# Shaping a minibinder against SepF

The target is SepF, a bacterial cell division protein, here from Acholeplasmataceae. The site combines hydrophobic and polar side chains on its strands with neighboring helices and loops. The binder is a helical miniprotein of 89 residues.

Target sequence: MGLFSFFKKKPKEEAIKKQETVELIIFEQLEDADDTHLTRLATELINGKPLVINLEQLDIDGANKVIAFLSGVIYTIEGEISNIKEKIFLFGPTDVYTDGSVRKLLENL

Starting binder: QNEKLLLKSPEYEAFLRFGEKEDSFDIFKKYAVFDVEARMELIEESGEEVSKKVKKLAKKFIKSVKKGGIDKETLIELYSDVMEAFAEN

Here is the predicted structure of the unmutated complex.
């Protein structure tokens, strides 16, 4: 709140959410589908942090394991999964950054 | 001083490392430009002046992304320079 105390209510709230999206999103390239990595990612999702996960370095079995596991978590938190590039997925709430503007940005690659 | 806290966050550092990967770089570029533009817009909406340093570095970064051809490490460094300038404002 500090630097933005001079904002009007609506613009201040919207601007804070835009800035916080970078702070709250986990961007990660997975090197394996190890259960420890999956548990950590699940914890982040449950804590409300969206994930942008690059699965490029995983074989098909590993990538499917990650997607299946995180899909179960997503179902529980009533979130959504988006494929934003061939091997890169967005996991998180339906309104990733309020009105889906971040989801649209990332999907239009 | 929220900008200084952002630069120390694990999420920010993870974003920089994500951008270093070849297959992730296009996503990094697009989101980094969005982030810089959003921060500039935020300052302007507040009625505050954007410092000359921030303007110069943000313009340089965005222009470099649009022009292409610059190597990945240099572009990520430019983004970091812009973020540091925001934190000094």
């Amino acid at each position: 709140m500090g630097l933005f105390s001079f904002f009007k209510k609506k613009p201040k709230e919207e601007a804070i959410k835009k800035q916080e999206t970078v702070e709250l999103i986990i961007f990660e390239q997975l090197e394996d589908a190890d259960d420890t990595h999956l548990t950590r990612l699940a914890t982040e999702l449950i804590n409300g942090k969206p994930l942008v996960i690059n699965l490029e370095q995983l074989d098909i079995d590993g990538a499917n394991k990650v997607i299946a596991f995180l899909s179960g978590v997503i179902y529980t938190i009533e979130g959504e999964i988006s494929n934003i590039k061939e091997k890169i997925f967005l996991f998180g709430p339906t309104d990733v950054y309020t009105d889906g503007s971040v989801r649209k940005l990332l999907e239009n690659l | 001083q929220n900008e200084k806290l952002l630069l120390k966050s694990p999420e920010y550092e993870a974003f920089l490392r994500f951008g270093e990967k070849e297959d992730s770089f296009d996503i990094f570029k697009k989101y980094a430009v969005f982030d810089v533009e959003a921060r500039m817009e935020l300052i302007e909406e507040s009625g505050e002046e954007v410092s000359k340093k921030v303007k110069k570095l943000a313009k340089k970064f965005i222009k470099s992304v649009k022009k292409g051809g610059i190597d990945k490490e240099t572009l990520i460094e430019l983004y970091s320079d812009v973020m540091e300038a925001f934190a000094e404002n």

All structures and effects on binding here are computed estimates, untested by experiment. Each step mutates the template, meaning the best binder so far, and is judged against it.

## Step 1: Tyr31→Arg

What happens if the binder's Tyr31, in helix 3, becomes arginine? The result is a large predicted loss. Tyrosine rests against the target's Val22, Ile25 and Phe27, while the arginine variant has no reliable placement. A charged group probably suits this hydrophobic patch poorly, and Tyr31 stays.

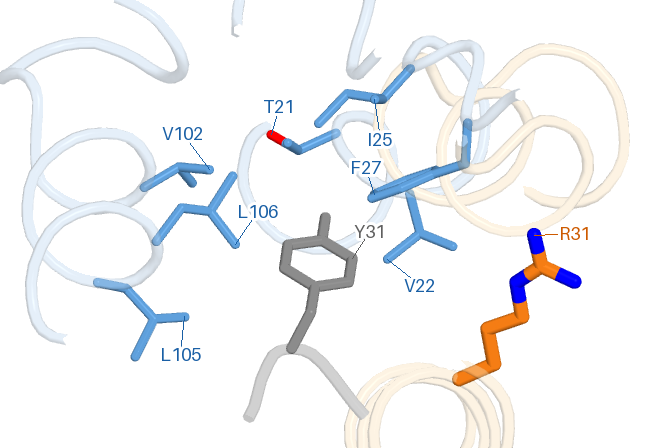
Tyr31→Arg near target Val22, Ile25 and Phe27, with the old side chain gray, the new one orange and target residues blue. Throughout, dashed lines are the polar contacts of just the one model drawn; a bond that most other predictions lack is treated as absent in the text.

## Step 2: Val50→Pro

How does the binder take Val50→Pro, in a loop? It comes out far behind in the prediction. Valine has no lasting contact with the target, so contacts do not explain why the docking becomes uncertain. Proline may restrict the loop's backbone in a way that disturbs the fold. The template keeps valine.

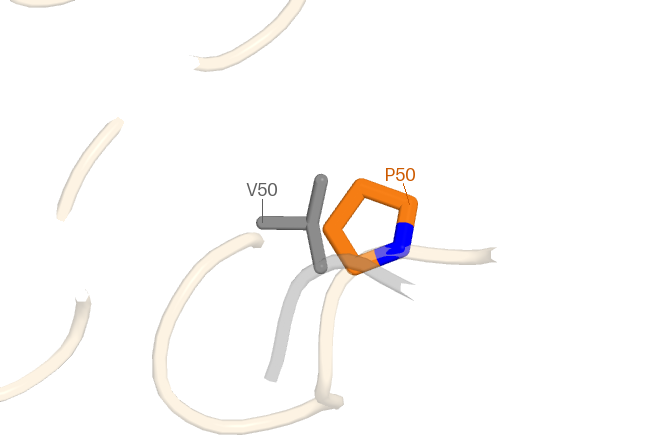
Val50→Pro, with no target residue near enough to show.

## Step 3: Ile27→Ser

And Ile27→Ser, in helix 3? This is computed to be strongly unfavorable. Isoleucine lies among the target's Ile84, Lys85, Ile88 and Leu109, and with serine no dependable complex emerges. A small polar side chain likely leaves that largely greasy surface uncovered, so Ile27 remains.

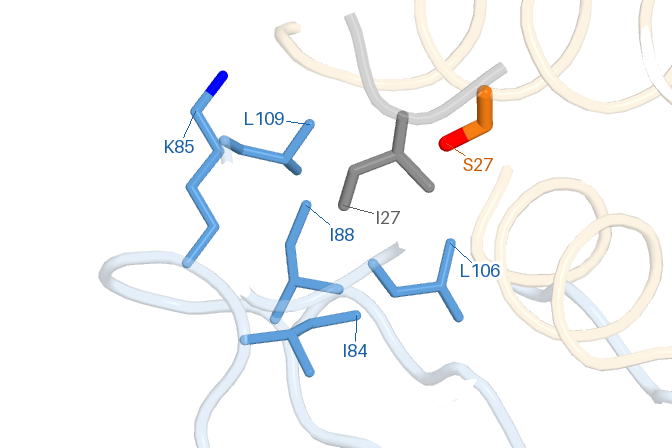
Ile27→Ser beside target Ile84, Lys85, Ile88 and Leu109.

## Step 4: Phe15→Trp and Tyr31→Phe

What comes of exchanging aromatics, with Phe15→Trp in helix 2 and Tyr31→Phe in helix 3? The pair is far inferior by the score and is dropped. Both original rings touch the target's Phe27, and the variant's position is unresolved. Tryptophan's bulk or the missing tyrosine hydroxyl could be responsible, but the two cannot be separated here.

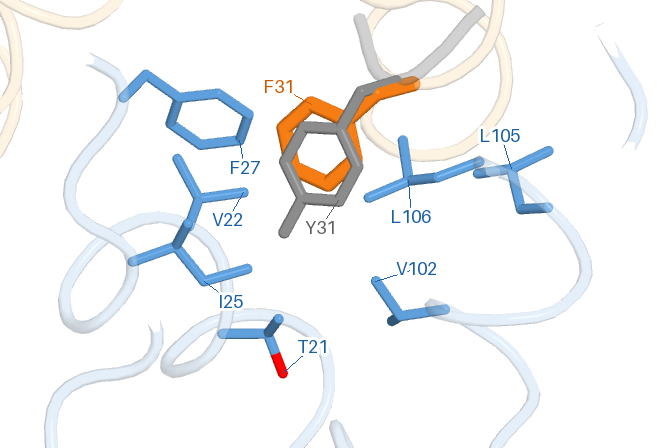
Tyr31→Phe with target Val22, Ile25, Phe27 and Leu105.

## Step 5: Asp35→Glu

What does one extra methylene do, as Asp35→Glu in helix 3? It brings a large predicted loss. Aspartate sits against the target's Val22, whereas the glutamate variant finds no convincing fit. The longer side chain may carry its negative charge into unsuitable surroundings. The template is unchanged.

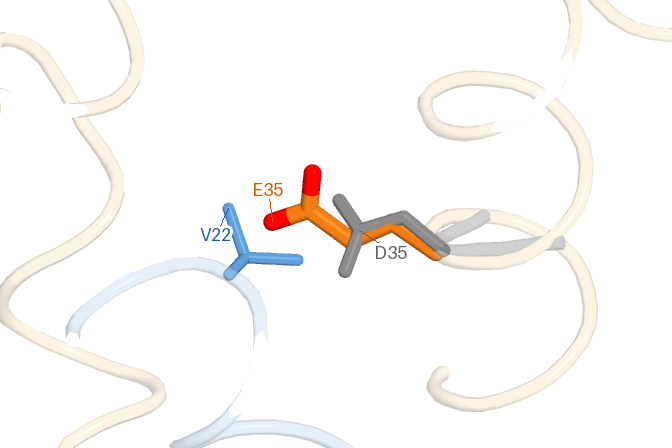
Asp35→Glu next to target Val22.

## Step 6: Arg17→Lys and Ala38→Arg

How do Arg17→Lys in helix 2 and Ala38→Arg in helix 3 fare together? They come out far ahead in the prediction, and both enter the template.

Neither original residue touches the target consistently. Lys17 now forms a salt bridge with the target's Glu31, while Arg38 has no steady partner, and the bridge from binder Asp26 to target Lys85 disappears. The new charge pair is a plausible contributor, but this step cannot assign the gain to either mutation.

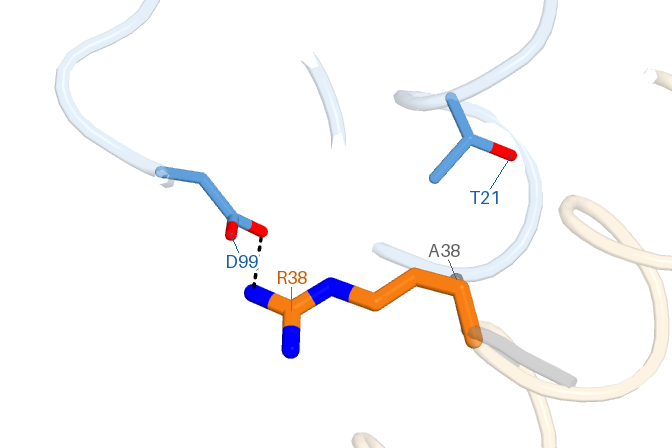
Ala38→Arg with target Thr21 and Asp99.

## Step 7: Asp35→Gly

What if Asp35→Gly removes a side chain from helix 3? The change is computed to be highly unfavorable. In this template Asp35 has no persistent target contact, yet the glycine variant cannot be placed with confidence. Glycine's flexibility may weaken the helix that carries much of the interface. Aspartate is retained.

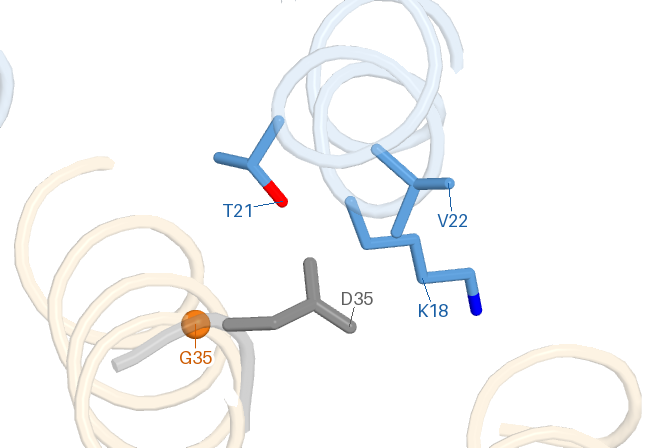
Asp35→Gly near target Lys18, Thr21 and Val22.

## Step 8: Tyr31→Met

How does a flexible hydrophobic side chain serve in helix 3, with Tyr31→Met? The variant falls far behind in the prediction and is set aside. Tyrosine here contacts the target's Val22, Ile25, Phe27 and Leu105, while methionine yields no trustworthy arrangement. Hydrophobicity alone seems insufficient, and the patch may need a broad, rigid ring.

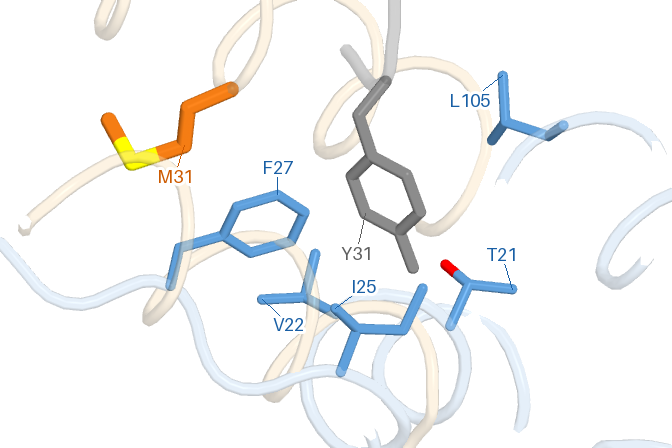
Tyr31→Met among target Val22, Ile25, Phe27 and Leu105.

## Step 9: Glu11→Val

Where does Glu11→Val, in helix 2, leave the design? Far inferior by the score, so Glu11 stays. The glutamate lies near the target's like-charged Glu44, and removing it might be expected to help, yet the binding mode becomes uncertain. The contacts offer no explanation, though valine's low helix propensity could play a part.

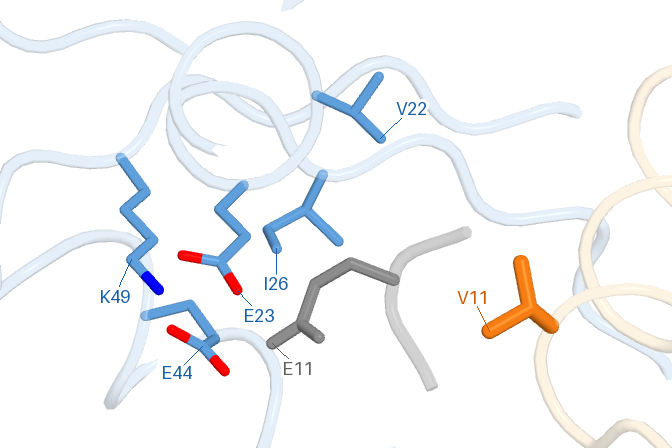
Glu11→Val with target Glu23, Ile26, Glu44 and Lys49.

## Step 10: Tyr31→Gln and Arg39→Glu

Suppose helix 3 takes both Tyr31→Gln and Arg39→Glu: what then? A large predicted loss follows, with no well-defined complex, and neither is kept. Glutamine gives up the ring that covers the target's hydrophobic patch, which fits the earlier results at position 31. Arg39 has no stable target contact at this stage, but reversing its charge may also matter.

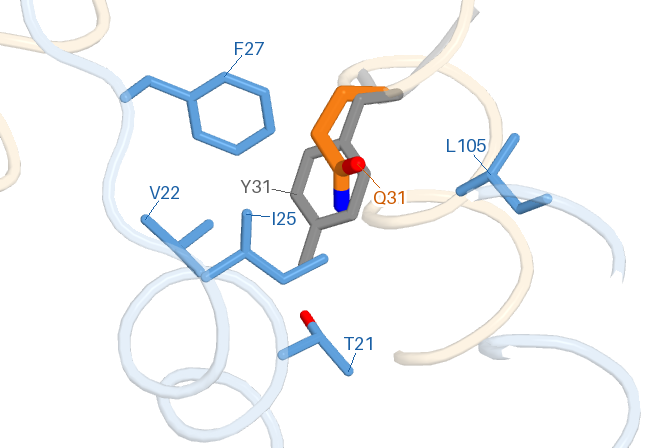
Tyr31→Gln beside target Val22, Ile25, Phe27 and Leu105.

## Step 11: Phe18→His and Tyr31→Ser

What about Phe18→His in helix 2 with Tyr31→Ser in helix 3? The combination is computed to be very unfavorable, and the template stands.

Phe18 ordinarily meets the target's Phe27, Val52, Asn54 and Ile88, next to the patch under binder Tyr31. The variant docks differently: His18 touches target Ile84, while Ser31 hydrogen-bonds to target Asn64 and lies against Ile67 and Ala68 there. These new contacts apparently fail to replace those of the two original rings.

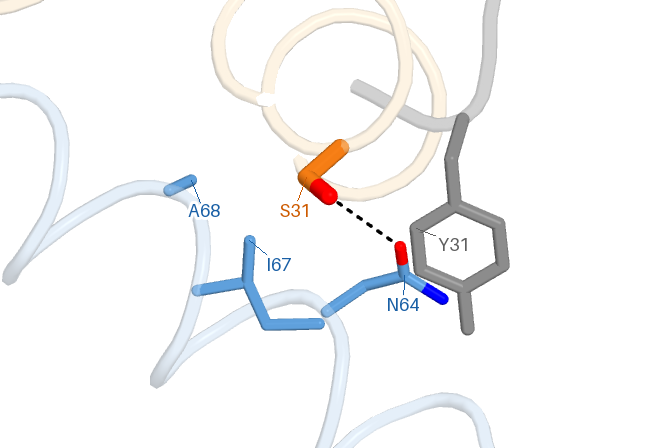
Tyr31→Ser with target Asn64, Ile67 and Ala68.

## Step 12: Tyr12→Val and Phe18→Tyr

How does helix 2 respond to Tyr12→Val and Phe18→Tyr? The design lands far behind in the prediction and is discarded. Tyr12 has no regular target partner, Phe18 lies on the target's strands, and the variant has no settled orientation. An added hydroxyl might be costly to bury, or valine might unsettle the helix, and neither effect is isolated.

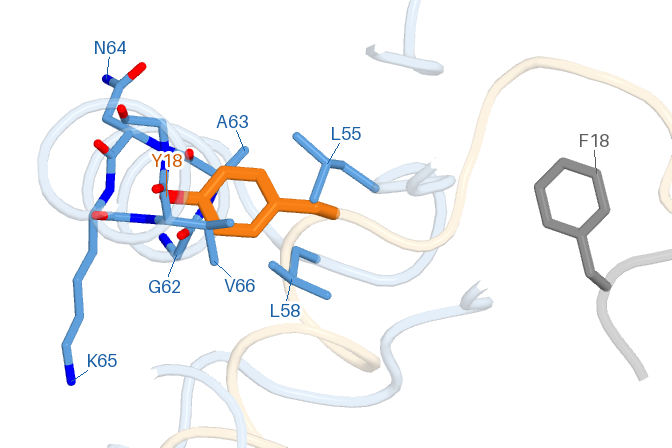
Phe18→Tyr with target residues including Leu55, Leu58, Val66 and Ile67.

## Step 13: Glu49→Lys

What does a charge reversal in a binder loop, Glu49→Lys, produce? It gives a predicted gain and joins the template. Neither side chain holds a contact with the target, although the binder shifts on the site. Direct contacts therefore do not account for the gain, which might reflect longer-range electrostatics or a change in the loop.

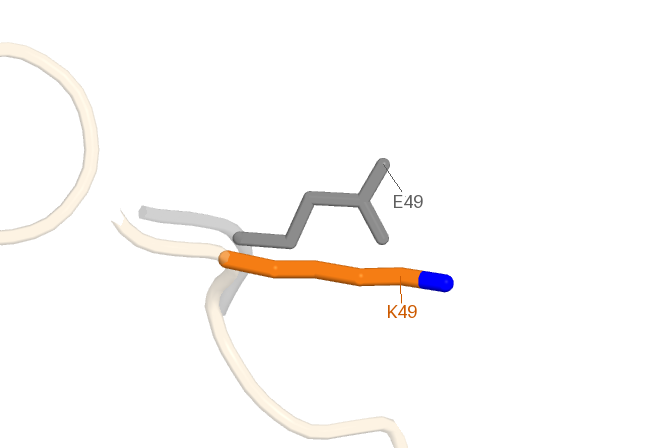
Glu49→Lys, with no target residue within drawing range.

## Step 14: Ile27→Lys and Glu45→Asp

Which way do Ile27→Lys and Glu45→Asp, both in helix 3, move the result? They make it far inferior by the score, and neither carries forward. Ile27 nestles against the target's Ile84, Ile88 and Leu109, whereas Glu45 only grazes target Pro11 and Lys12. The variant lacks a credible docking. A charge in the hydrophobic cluster is the likelier cause, given the serine result, but the pairing leaves that open.

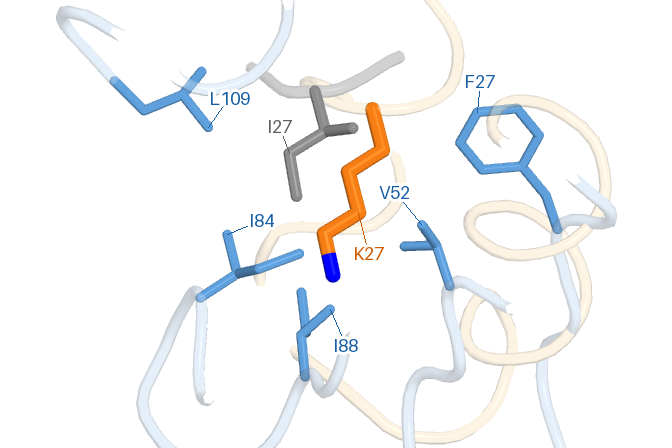
Ile27→Lys among target Phe27, Val52, Ile84, Ile88 and Leu109.

## Step 15: Arg38→Ala

What happens when Arg38→Ala restores the starting residue in helix 3? The predicted loss is large. In the current template Arg38 forms a salt bridge with the target's Glu23, and with alanine the complex is no longer reliably modeled. This single mutation shows that the arginine matters now, probably through that bridge, although it has no steady partner when first introduced. Arg38 stays.

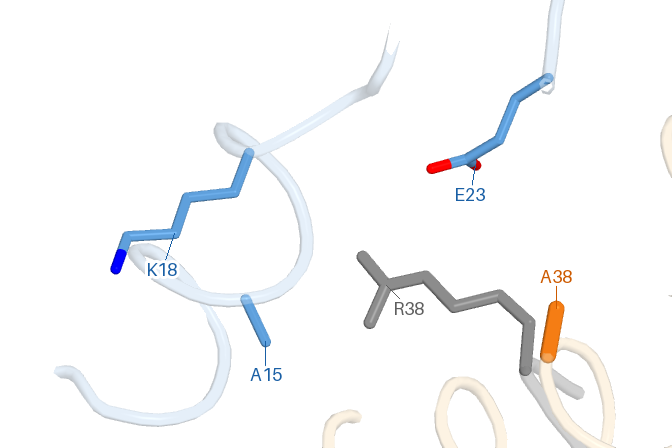
Arg38→Ala near target Ala15, Lys18 and Glu23.

## Step 16: Ala14→Val and Phe34→Ser

And if Ala14→Val in helix 2 accompanies Phe34→Ser in helix 3? The pair comes out far behind in the prediction and is not adopted. Ala14 merely brushes the target's Phe27 and Glu28, while Phe34 leans on target Val22 and Glu23. The variant's placement is doubtful, perhaps through lost ring packing, crowding by valine, or both.

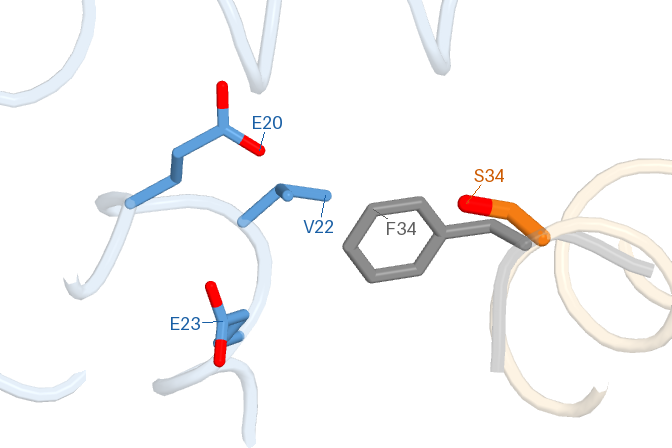
Phe34→Ser beside target Glu20, Val22 and Glu23.

## Step 17: Asp35→Gln

How does a neutral amide do in helix 3, with Asp35→Gln? It is computed to be favorable and becomes part of the template. Where aspartate has no consistent contact, glutamine reaches the target's Phe4, although binder Lys30 loses its packing against target Leu109.

Glutamine offers glutamate's length without the charge and suits a helix better than glycine, which could explain all three results. Those mutations are made on different templates, however, so the comparison is only suggestive.

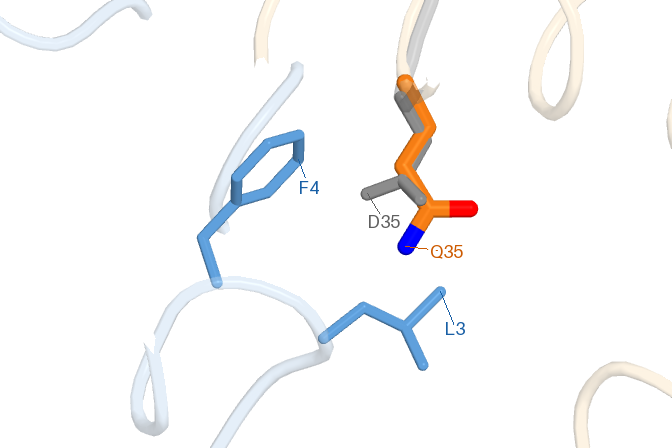
Asp35→Gln with target Leu3 and Phe4.

## Step 18: Lys17→Gln

What does the same amide do in helix 2, as Lys17→Gln? It is inferior by the score, so lysine remains. The salt bridge to the target's Glu31 gives way to glancing contact with that residue and target Gln29. Binder Lys30 also regains target Leu109 but loses its packing and backbone hydrogen bond with target Leu105. The missing charge pair is the simplest reading of the loss.

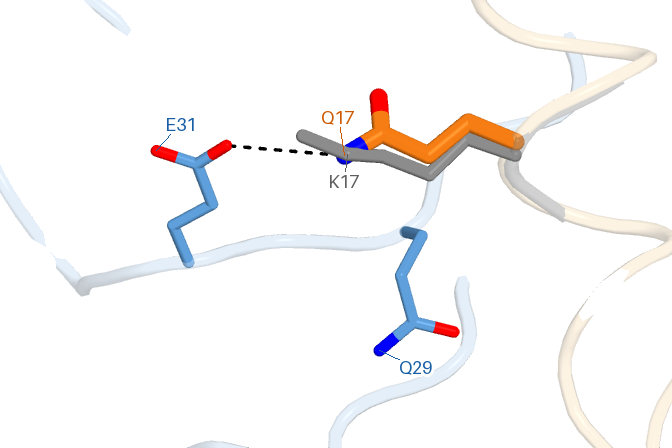
Lys17→Gln near target Gln29 and Glu31.

## The resulting binder and what SepF asks of it

The best design is the template from step 17, carrying Arg17→Lys, Asp35→Gln, Ala38→Arg and Glu49→Lys. It comes out far ahead of the start in the prediction, and its interface is modeled with confidence.

Final binder: QNEKLLLKSPEYEAFLKFGEKEDSFDIFKKYAVFQVERRMELIEESGEKVSKKVKKLAKKFIKSVKKGGIDKETLIELYSDVMEAFAEN

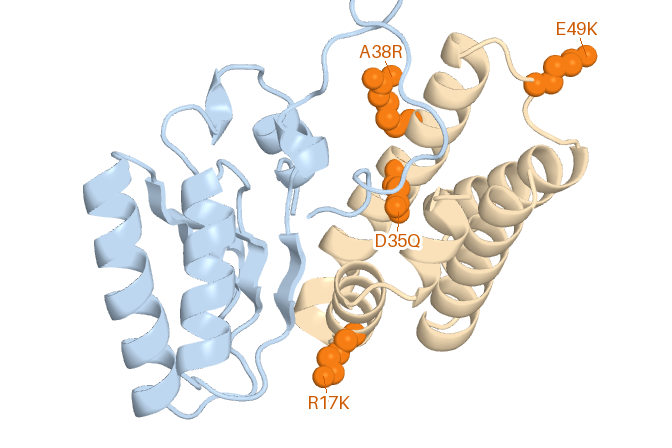
The whole final complex, with the target pale blue, the binder pale orange and side chains that differ from the start as orange spheres.

The predictions favor a hydrophobic center. The binder's Phe15, Phe18 and Tyr31 gather around target Phe27, while binder Ile27 covers target Ile84, Ile88 and Leu109. Single mutations support tyrosine at position 31 and a sizable nonpolar side chain at 27. The case for phenylalanine at 15, 18 and 34 rests on contacts and paired mutations, so it is less certain.

Around that center, they favor positive side chains facing the target's acids: Lys17 toward target Glu31, and Arg38 toward target Glu23. Neutral glutamine at 35 suits target Phe4, and lysine at binder position 49 helps without a steady contact.

The predictions disfavor small or charged replacements in the hydrophobic center and removal of the salt bridges at 17 and 38. They also disfavor glycine or glutamate at 35, valine at 11 and proline at 50, so even a binder position with little target contact should not be assumed free to change.